Substitutions in an antibody against a GYD domain-containing protein

The target is a GYD domain-containing protein from a Nitrososphaerota archaeon: MIFISLFKFRKKMTRADVEHSAKVYKAAEKQGVKTLGAWWTFGRYDGVRIFQARNEKQAMKMLLQIEAAESETLVAIPREEAIKLV

The starting antibody Fv, numbered sequentially along each chain, is: VH: QVQLVQSGAEVKKPGASVKVSCKASGYIFTDHDLNWVRQATGQGLEWMGGMIISRGKTGYAQKFQGRVTMTTNTAISTAYMELSSLRSEDTAVYYCVRETVLIEALVISDFLDPWGQGTLVTVSS VL: QSVLTQPPSASGTPGQRVTISCSGSSSFIELNDISWYQQLPGTAPKLLIYSNNKRPSGVPDRFSGSKSGTSASLAIGGLQSEDEADYYCAADDSNPLPKWVFGGGTRLTVL

Computed backbone of the complex, before any changes:
């Protein structure tokens, strides 16, 4: 399943926060989560991460370990697959 | 220059405690995790525990659970490792070591660098 | 019973290529990046290789690392007398609390 997480930072990011989240993502990768892209952004959100996980429980388990940011998370279907439903 | 400077050698009797200090300089102390590793004479490296300094969280090796306490004083960029109920087999050099995390695109690397110079603790009857 | 197993010793003559293995379960080796540390006599360990095969600045290119199957390897080409040291492999096994695993170490003798 494909997920798109939109992050808002709860605080000013420190290097410790960056390293902590990096280790969370590395640990999730060992469990089968695959990051497709990651960015810090201007505007309403501060960051975006696109990733694959087996199911919503696996995605949530990873996201719950991210302490320095809150997220809004979308379940996504590739456009080429979604248009087959019309 | 990034470095870790440890307290001097200690001689202790069985049953005593020892507290080794590790002062960091050249970087922001709370930015990186810190680990403690010991080495008995002629033996290999043995991980004792580590600390997520920014979050005040610690992981201890099961072998030392109940005898080791790792603390920090962030105001002076200093970490401490205290080992209690000392035995002769606790005679070793004790190292503090910083964990470094590199992020290269989506690839995350971590490793132990730099190491403190080591602190010899001798436990003799 | 170590999670990472190294031969206790290795040897070579100046100019030779020597390899040092670091073995574990296939799942552990496959999932974890291996770093290597050099400990010269009477000194603290020093980072030599990280992320299986990457060399930090200041480490000569005759040191190389690799990982395949159930093992990681450190290779030292063009062996020199100053390479006589103990060598350790290690992996970060944190989740989420800190945990590091070391191999038992390999004593390299330069004959």
């Amino acid at each position: 399943m494909i997920f798109i997480s939109l992050f808002k930072f709860r605080k000013k990011m420190t290097r410790a926060d960056v390293e902590h989240s990096a280790k969370v993502y590395k640990a999730a990768e060992k469990q089968g989560v695959k990051t497709l892209g990651a960015w810090w952004t201007f505007g309403r959100y501060d960051g975006v991460r696109i990733f694959q996980a087996r199911n919503e429980k696996q995605a949530m388990k990873m996201l719950l370990q991210i302490e320095a940011a809150e997220s809004e998370t979308l379940v996504a279907i590739p456009r080429e697959e979604a248009i087959k439903l019309v | 220059q990034v470095q870790l400077v440890q307290s001097g050698a200690e001689v202790k009797k069985p049953g005593a405690s020892v507290k080794v200090s590790c002062k960091a300089s050249g970087y922001i102390f709370t930015d990186h995790d810190l680990n403690w590793v010991r080495q008995a004479t002629g033996q290999g490296l043995e991980w004792m525990g580590g600390m997520i300094i920014s979050r005040g969280k610690t992981g201890y090796a099961q072998k030392f659970q109940g005898r080791v306490t790792m603390t920090t004083n962030t105001a002076i960029s200093t970490a401490y490792m205290e080992l209690s109920s000392l035995r002769s087999e606790d005679t070793a050099v004790y190292y503090c070591v910083r964990e470094t995390v590199l992020i290269e695109a989506l690839v995350i690397s971590d490793f132990l660098d730099p190491w403190g110079q080591g602190t010899l603790v001798t436990v003799s009857s | 019973q170590s999670v990472l197993t190294q031969p206790p010793s290795a040897s070579g003559t100046p100019g030779q290529r020597v390899t040092i293995s670091c073995s574990g379960s296939s799942s552990f080796i496959e999932l974890n990046d291996i770093s290597w540390y050099q400990q010269l006599p009477g000194t603290a360990p020093k980072l030599l290789i990280y992320s299986n095969n990457k060399r930090p600045s200041g480490v000569p290119d005759r040191f190389s690392g690799s990982k395949s199957g159930t093992s990681a390897s450190l290779a030292i080409g063009g062996l020199q007398s100053e390479d006589e040291a103990d060598y350790y492999c290690a992996a970060d096994d944190s989740n989420p609390l800190p945990k590091w695993v070391f191999g038992g170490g390999t004593r390299l003798t330069v004959l």

All structures and binding effects here are predictions, and nothing has been measured.

The first candidate makes heavy I108V and S109H. Heavy I108 rests against target A22 and K26, with a backbone hydrogen bond to K26, which heavy S109 only grazes. Is the pair a help or a hindrance to predicted binding? A help, and it becomes the working design. Those contacts persist, and light L31 now meets target K30. The fit may shift subtly, but neither substitution can be credited alone.

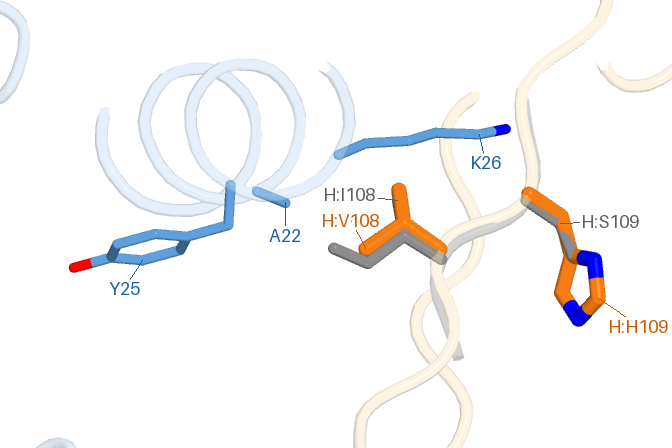
Heavy I108V and S109H, old side chains gray and new ones orange, with target A22, Y25 and K26 in blue. These views use one predicted model apiece and draw its polar contacts as dashes; the text goes by what most predictions agree on, which may be fewer bonds.

Light N32E replaces a hydrogen-bond partner of target K30, and light S94Y a serine brushing target K23 and A27. Is predicted binding stronger or weaker? Weaker. The glutamate forms a salt bridge with K30 and the tyrosine leans on K23, apparent gains that leave the result unexplained.

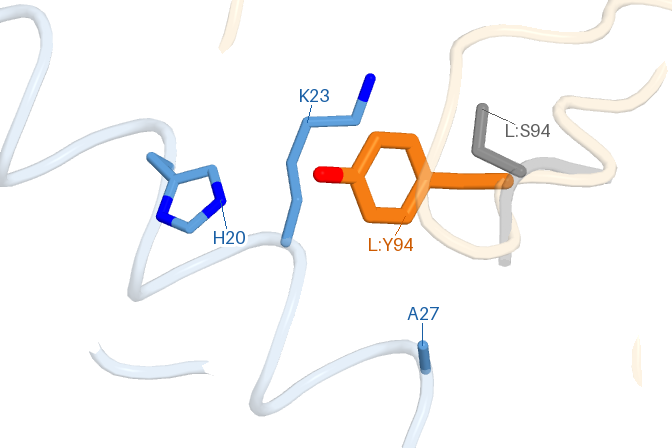
Light S94Y with target H20, K23 and A27.

Heavy E99D alters a salt-bridge partner of target K23. Heavy V101A alters a residue touching target E19, with a backbone hydrogen bond to R15. Where does modelled binding stand relative to the working design? Behind it. These contacts survive and others appear, although heavy L106 loses target G37. The shorter side chains may fill their places less well.

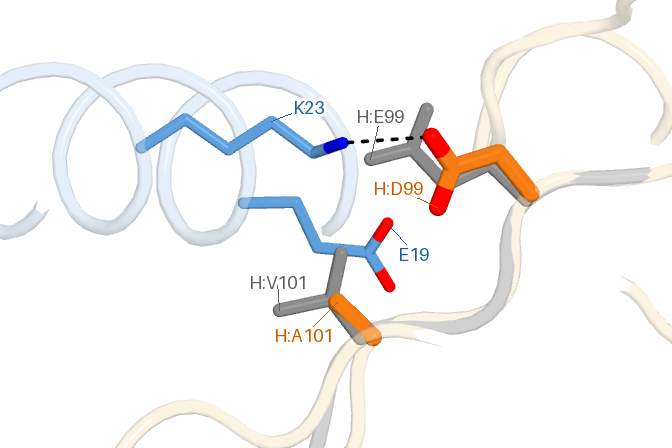
Heavy V101A and E99D with target E19 and K23.

Heavy S54 skims target A16, while heavy L106 lies against target strand residues T35, G37 and A38. What do heavy S54G and L106Y do to predicted affinity? They lower it sharply. Glycine loses the slight contact, while tyrosine keeps leucine's neighbours. The contacts explain little, though the ring may fit poorly or glycine may loosen its loop.

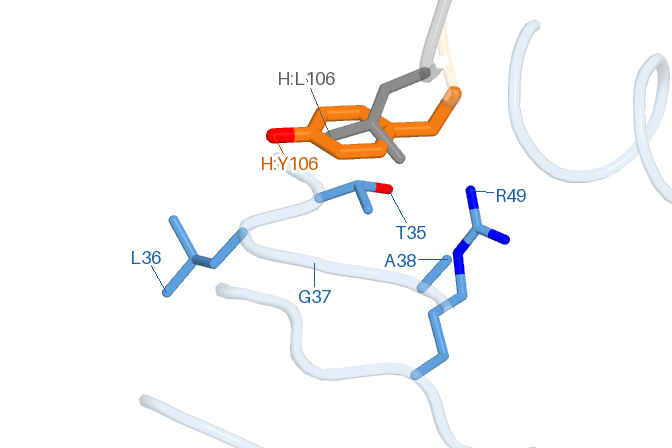
Heavy L106Y with target T35, G37 and A38.

Next come heavy R55N and light D92V. The arginine hydrogen-bonds to target H20 and pairs with E67; the aspartate pairs with target K23 and has a backbone hydrogen bond to K30. How does predicted binding compare with the working design's? It falls far behind. The complex cannot be placed reliably, so new contacts are unknown, but removing charged partners from both chains is a plausible cause.

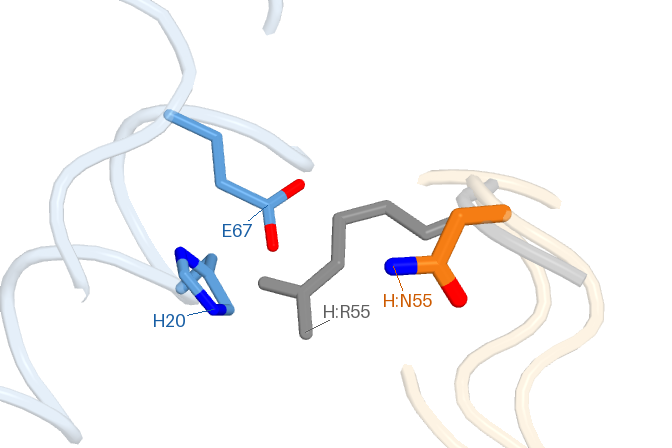
Heavy R55N, laid onto the earlier design's pose, with target H20 and E67.

Heavy R55E and L106N replace the arginine beside target H20 and E67 and the leucine on the target strand. Is the modelled association less stable? Yes, much less. Glutamate keeps the H20 hydrogen bond but brings negative charge near E67, and asparagine loses the strand. Repulsion and lost nonpolar contact probably both matter.

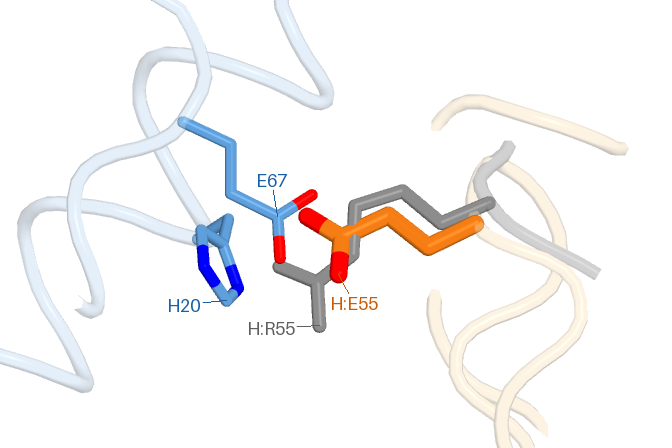
Heavy R55E with target H20 and E67.

Heavy K57 forms a salt bridge with target E67, and heavy L106 covers the target strand. Do heavy K57I and L106S help or hinder predicted binding? They hinder it greatly. Neither new residue holds a lasting contact, and heavy D31 and H32 lose their links to target R15 and E19, suggesting that the disturbance spreads.

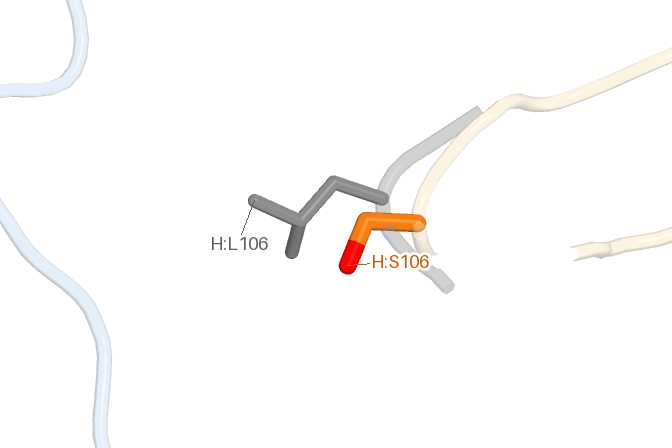
Heavy L106S, with the old binder laid onto the new pose and no target residue close enough to draw.

Heavy L106M changes the same strand-facing leucine, and light D92R changes a partner of target K23 and K30. Should we expect stronger or weaker binding? Much weaker. Methionine reaches only target A38, while arginine loses both of the aspartate's bonds and sets positive charge beside K23, probably turning attraction into repulsion.

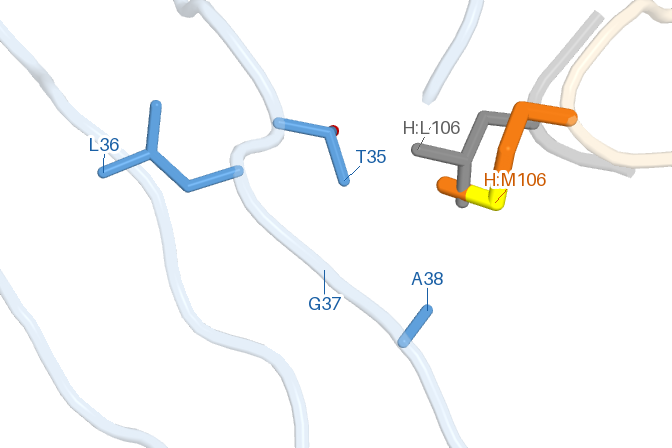
Heavy L106M with target T35, G37 and A38.

Light N32Y and S94K replace the asparagine bonded to target K30 and the serine near K23 and A27. Where does this candidate stand on predicted binding? Far behind the working design. Tyrosine touches K30 without the hydrogen bond, and the new lysine presses against K23, where like charges probably repel.

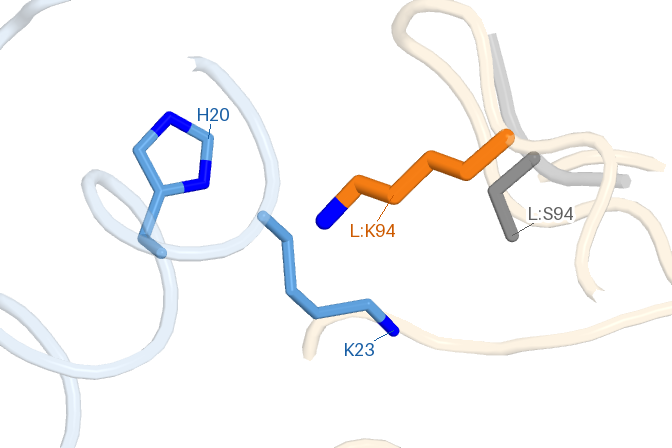
Light S94K with target H20 and K23.

Heavy K57L and L106H change the lysine paired with target E67 and the leucine against T35, G37 and A38. What happens to computed affinity? It drops steeply. The salt bridge disappears and histidine retains only T35. A polar ring may be a poor stand-in for leucine, though the lost charge could matter as much.

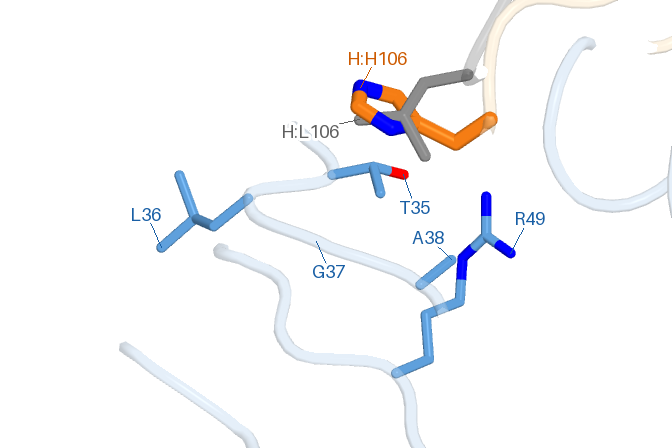
Heavy L106H with target T35, G37 and A38.

Heavy S54A and R55Y replace the serine grazing target A16 and the arginine bonded to H20 and E67. How does this candidate stack up on predicted binding? It comes out ahead and becomes the working design. Alanine still only grazes A16. Tyrosine gives up the salt bridge but lies against H20 and E67 and hydrogen-bonds to target D17. Heavy I52 also gains H20, and light P96 reaches target Q65. A broad ring with a polar tip may suit this patch, although alanine's share is unknown.

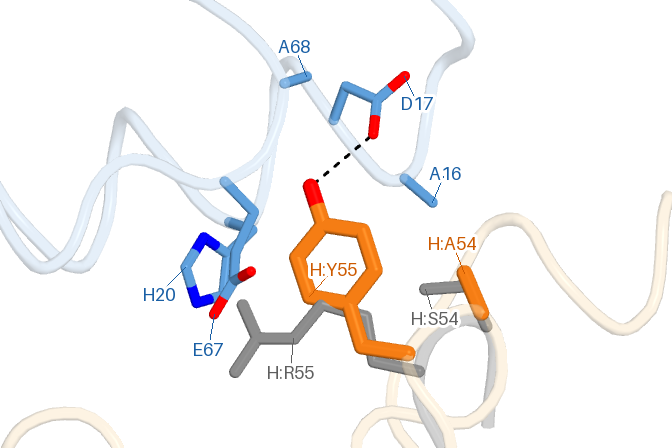
Heavy R55Y and S54A with target A16, D17, H20 and E67.

Heavy Y55Q replaces that tyrosine at target D17, H20 and E67, while heavy V108I changes the valine against target A22 and K26. Does the predicted complex become less stable? Yes, by a wide margin. Isoleucine keeps valine's contacts, but glutamine engages only H20, and some packing elsewhere is lost. Glutamine may cover too little of the patch.

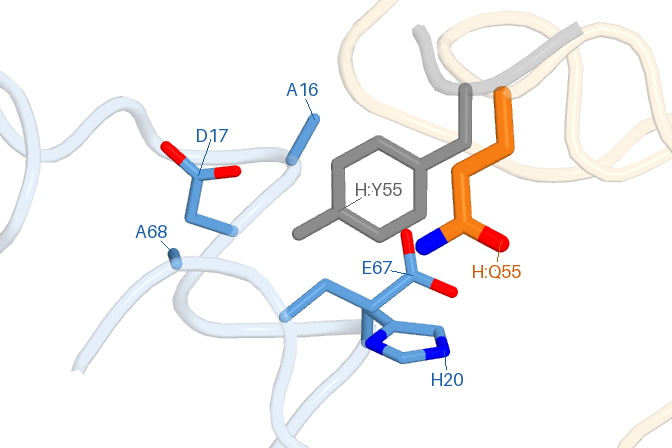
Heavy Y55Q with target D17, H20 and E67.

Heavy V101 touches target E19, and light L31 touches target K30. Are heavy V101I and light L31V a help or a hindrance to modelled binding? Neither, really, so the working design stays. Both contacts remain, and isoleucine adds contact with target K23 and a backbone hydrogen bond to R15. Both sites seem to tolerate these similar side chains.

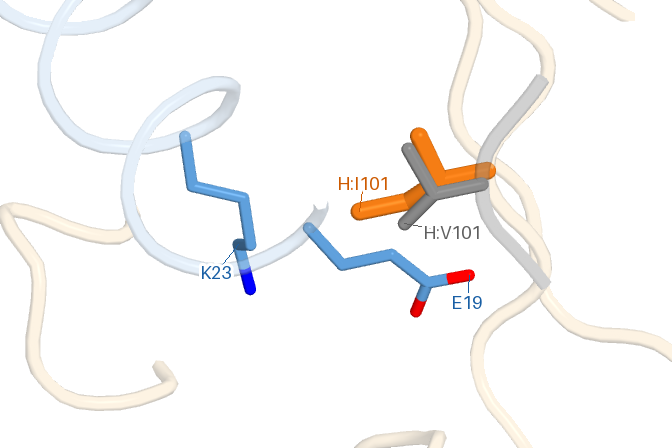
Heavy V101I with target E19 and K23.

Heavy D113E changes a residue with no persistent target contact, and light L31N changes the leucine against target K30. Is computed binding stronger or weaker? About equal, and the pair is not kept. Glutamate makes no lasting contact either, and asparagine still meets K30, suggesting that this contact need not be hydrophobic.

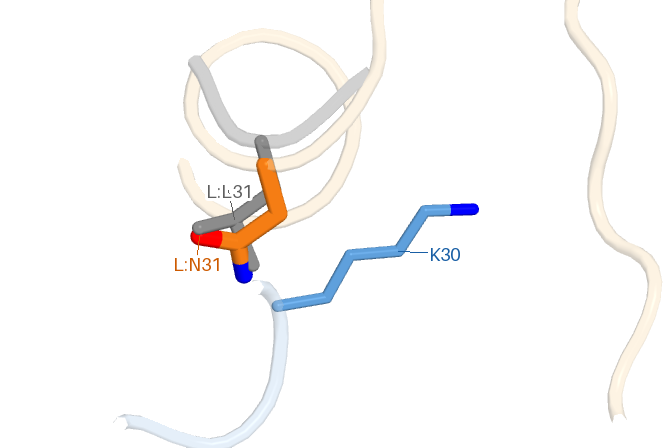
Light L31N with target K30.

Heavy H32F replaces a histidine hydrogen-bonded to target E19, and light D92S replaces the aspartate linked to target K23 and K30. Where does predicted binding stand against the working design? Behind it. Phenylalanine touches E19 without the hydrogen bond, and serine keeps the backbone bond to K30 but loses the salt bridge. New packing by light N95 and P96 apparently cannot make up the difference.

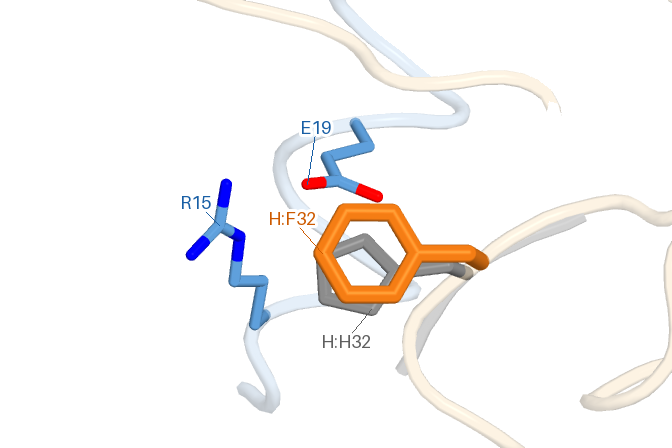
Heavy H32F with target R15 and E19.

Heavy E104 has no regular partner on the target, while light L31 sits against target K30. What do heavy E104P and light L31N do to expected affinity? They leave it about unchanged and are not carried forward. Proline also finds no partner and asparagine keeps K30, which probably explains the indifference.

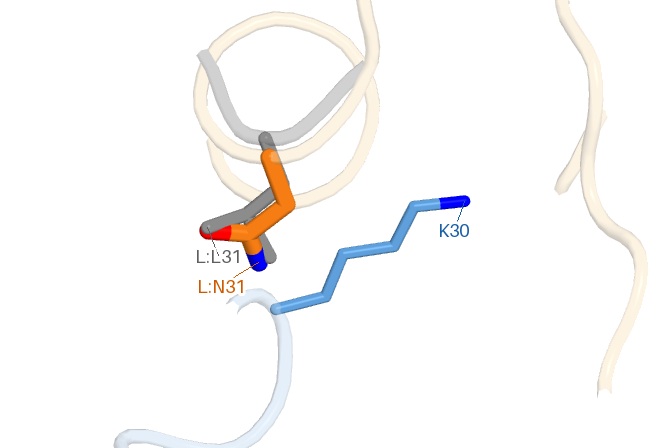
Light L31N beside target K30.

Heavy Y55R changes the tyrosine at target D17, H20 and E67, and light P96D changes the proline against target Q65. How does modelled binding compare with the working design's? It falls behind. Arginine forms salt bridges with D17 and E67, but aspartate scarcely reaches Q65 and heavy I52 loses H20. The lost packing may outweigh the added charge pairing.

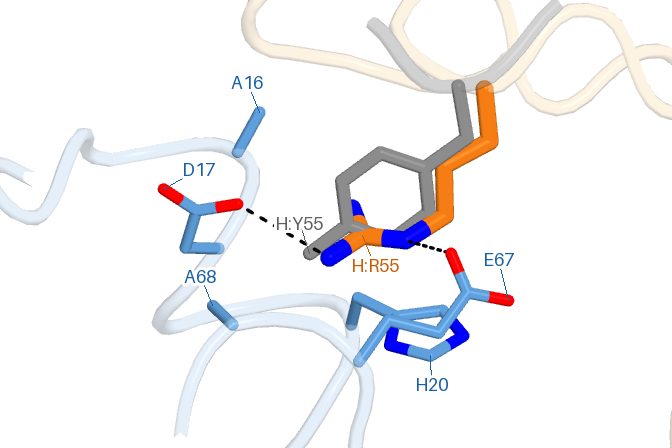
Heavy Y55R with target D17, H20 and E67.

Heavy Y55K and light D92L replace the tyrosine bonded to target D17 and the aspartate bonded to K23 and K30. Is the computed association less stable? Yes, far less. The arrangement is too uncertain to read contacts from. Leucine cannot pair with K23 and lysine lacks tyrosine's flat surface, so either could contribute.

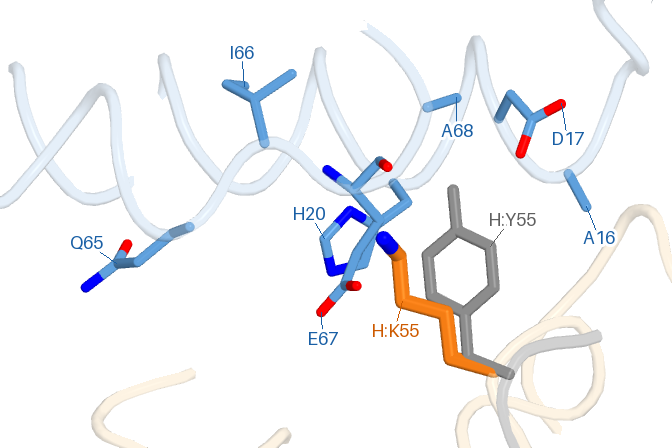
Heavy Y55K, laid onto the earlier design's pose, with target D17, H20, Q65 and E67.

The best design overall carries heavy S54A, R55Y, I108V and S109H. Its interface is modelled with confidence, and it is predicted to bind far better than the start: VH: QVQLVQSGAEVKKPGASVKVSCKASGYIFTDHDLNWVRQATGQGLEWMGGMIIAYGKTGYAQKFQGRVTMTTNTAISTAYMELSSLRSEDTAVYYCVRETVLIEALVVHDFLDPWGQGTLVTVSS VL: QSVLTQPPSASGTPGQRVTISCSGSSSFIELNDISWYQQLPGTAPKLLIYSNNKRPSGVPDRFSGSKSGTSASLAIGGLQSEDEADYYCAADDSNPLPKWVFGGGTRLTVL

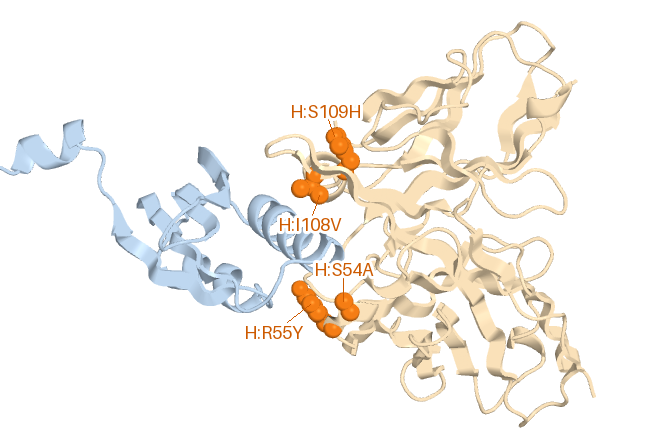
The whole final complex, target pale blue and binder pale orange, with side chains that differ from the start as orange spheres.

The predictions favor a binder that meets the target's helical lysines with acidic side chains: heavy D33, heavy E99 and light D92 at K23, and heavy D110 and light D33 at K26. They also favor hydrogen-bonding residues at heavy 32 and light 32, facing target E19 and K30. Around target D17, H20 and E67, the preferred combination is heavy A54, Y55 and K57, a small residue, a ring with a polar tip and a positive charge. Nonpolar contact comes from heavy L106 on the target strand and from heavy V108, accompanied by H109, at target A22 and K26. Light 31 and heavy 104 and 113 appear tolerant of the changes tried.

Because substitutions come in pairs, preferences at single positions remain inferences. With that caution, the predictions favor avoiding positive charge near target K23, negative charge near target E67, shortening heavy 99 and 101 together, and replacing heavy L106 or light D92.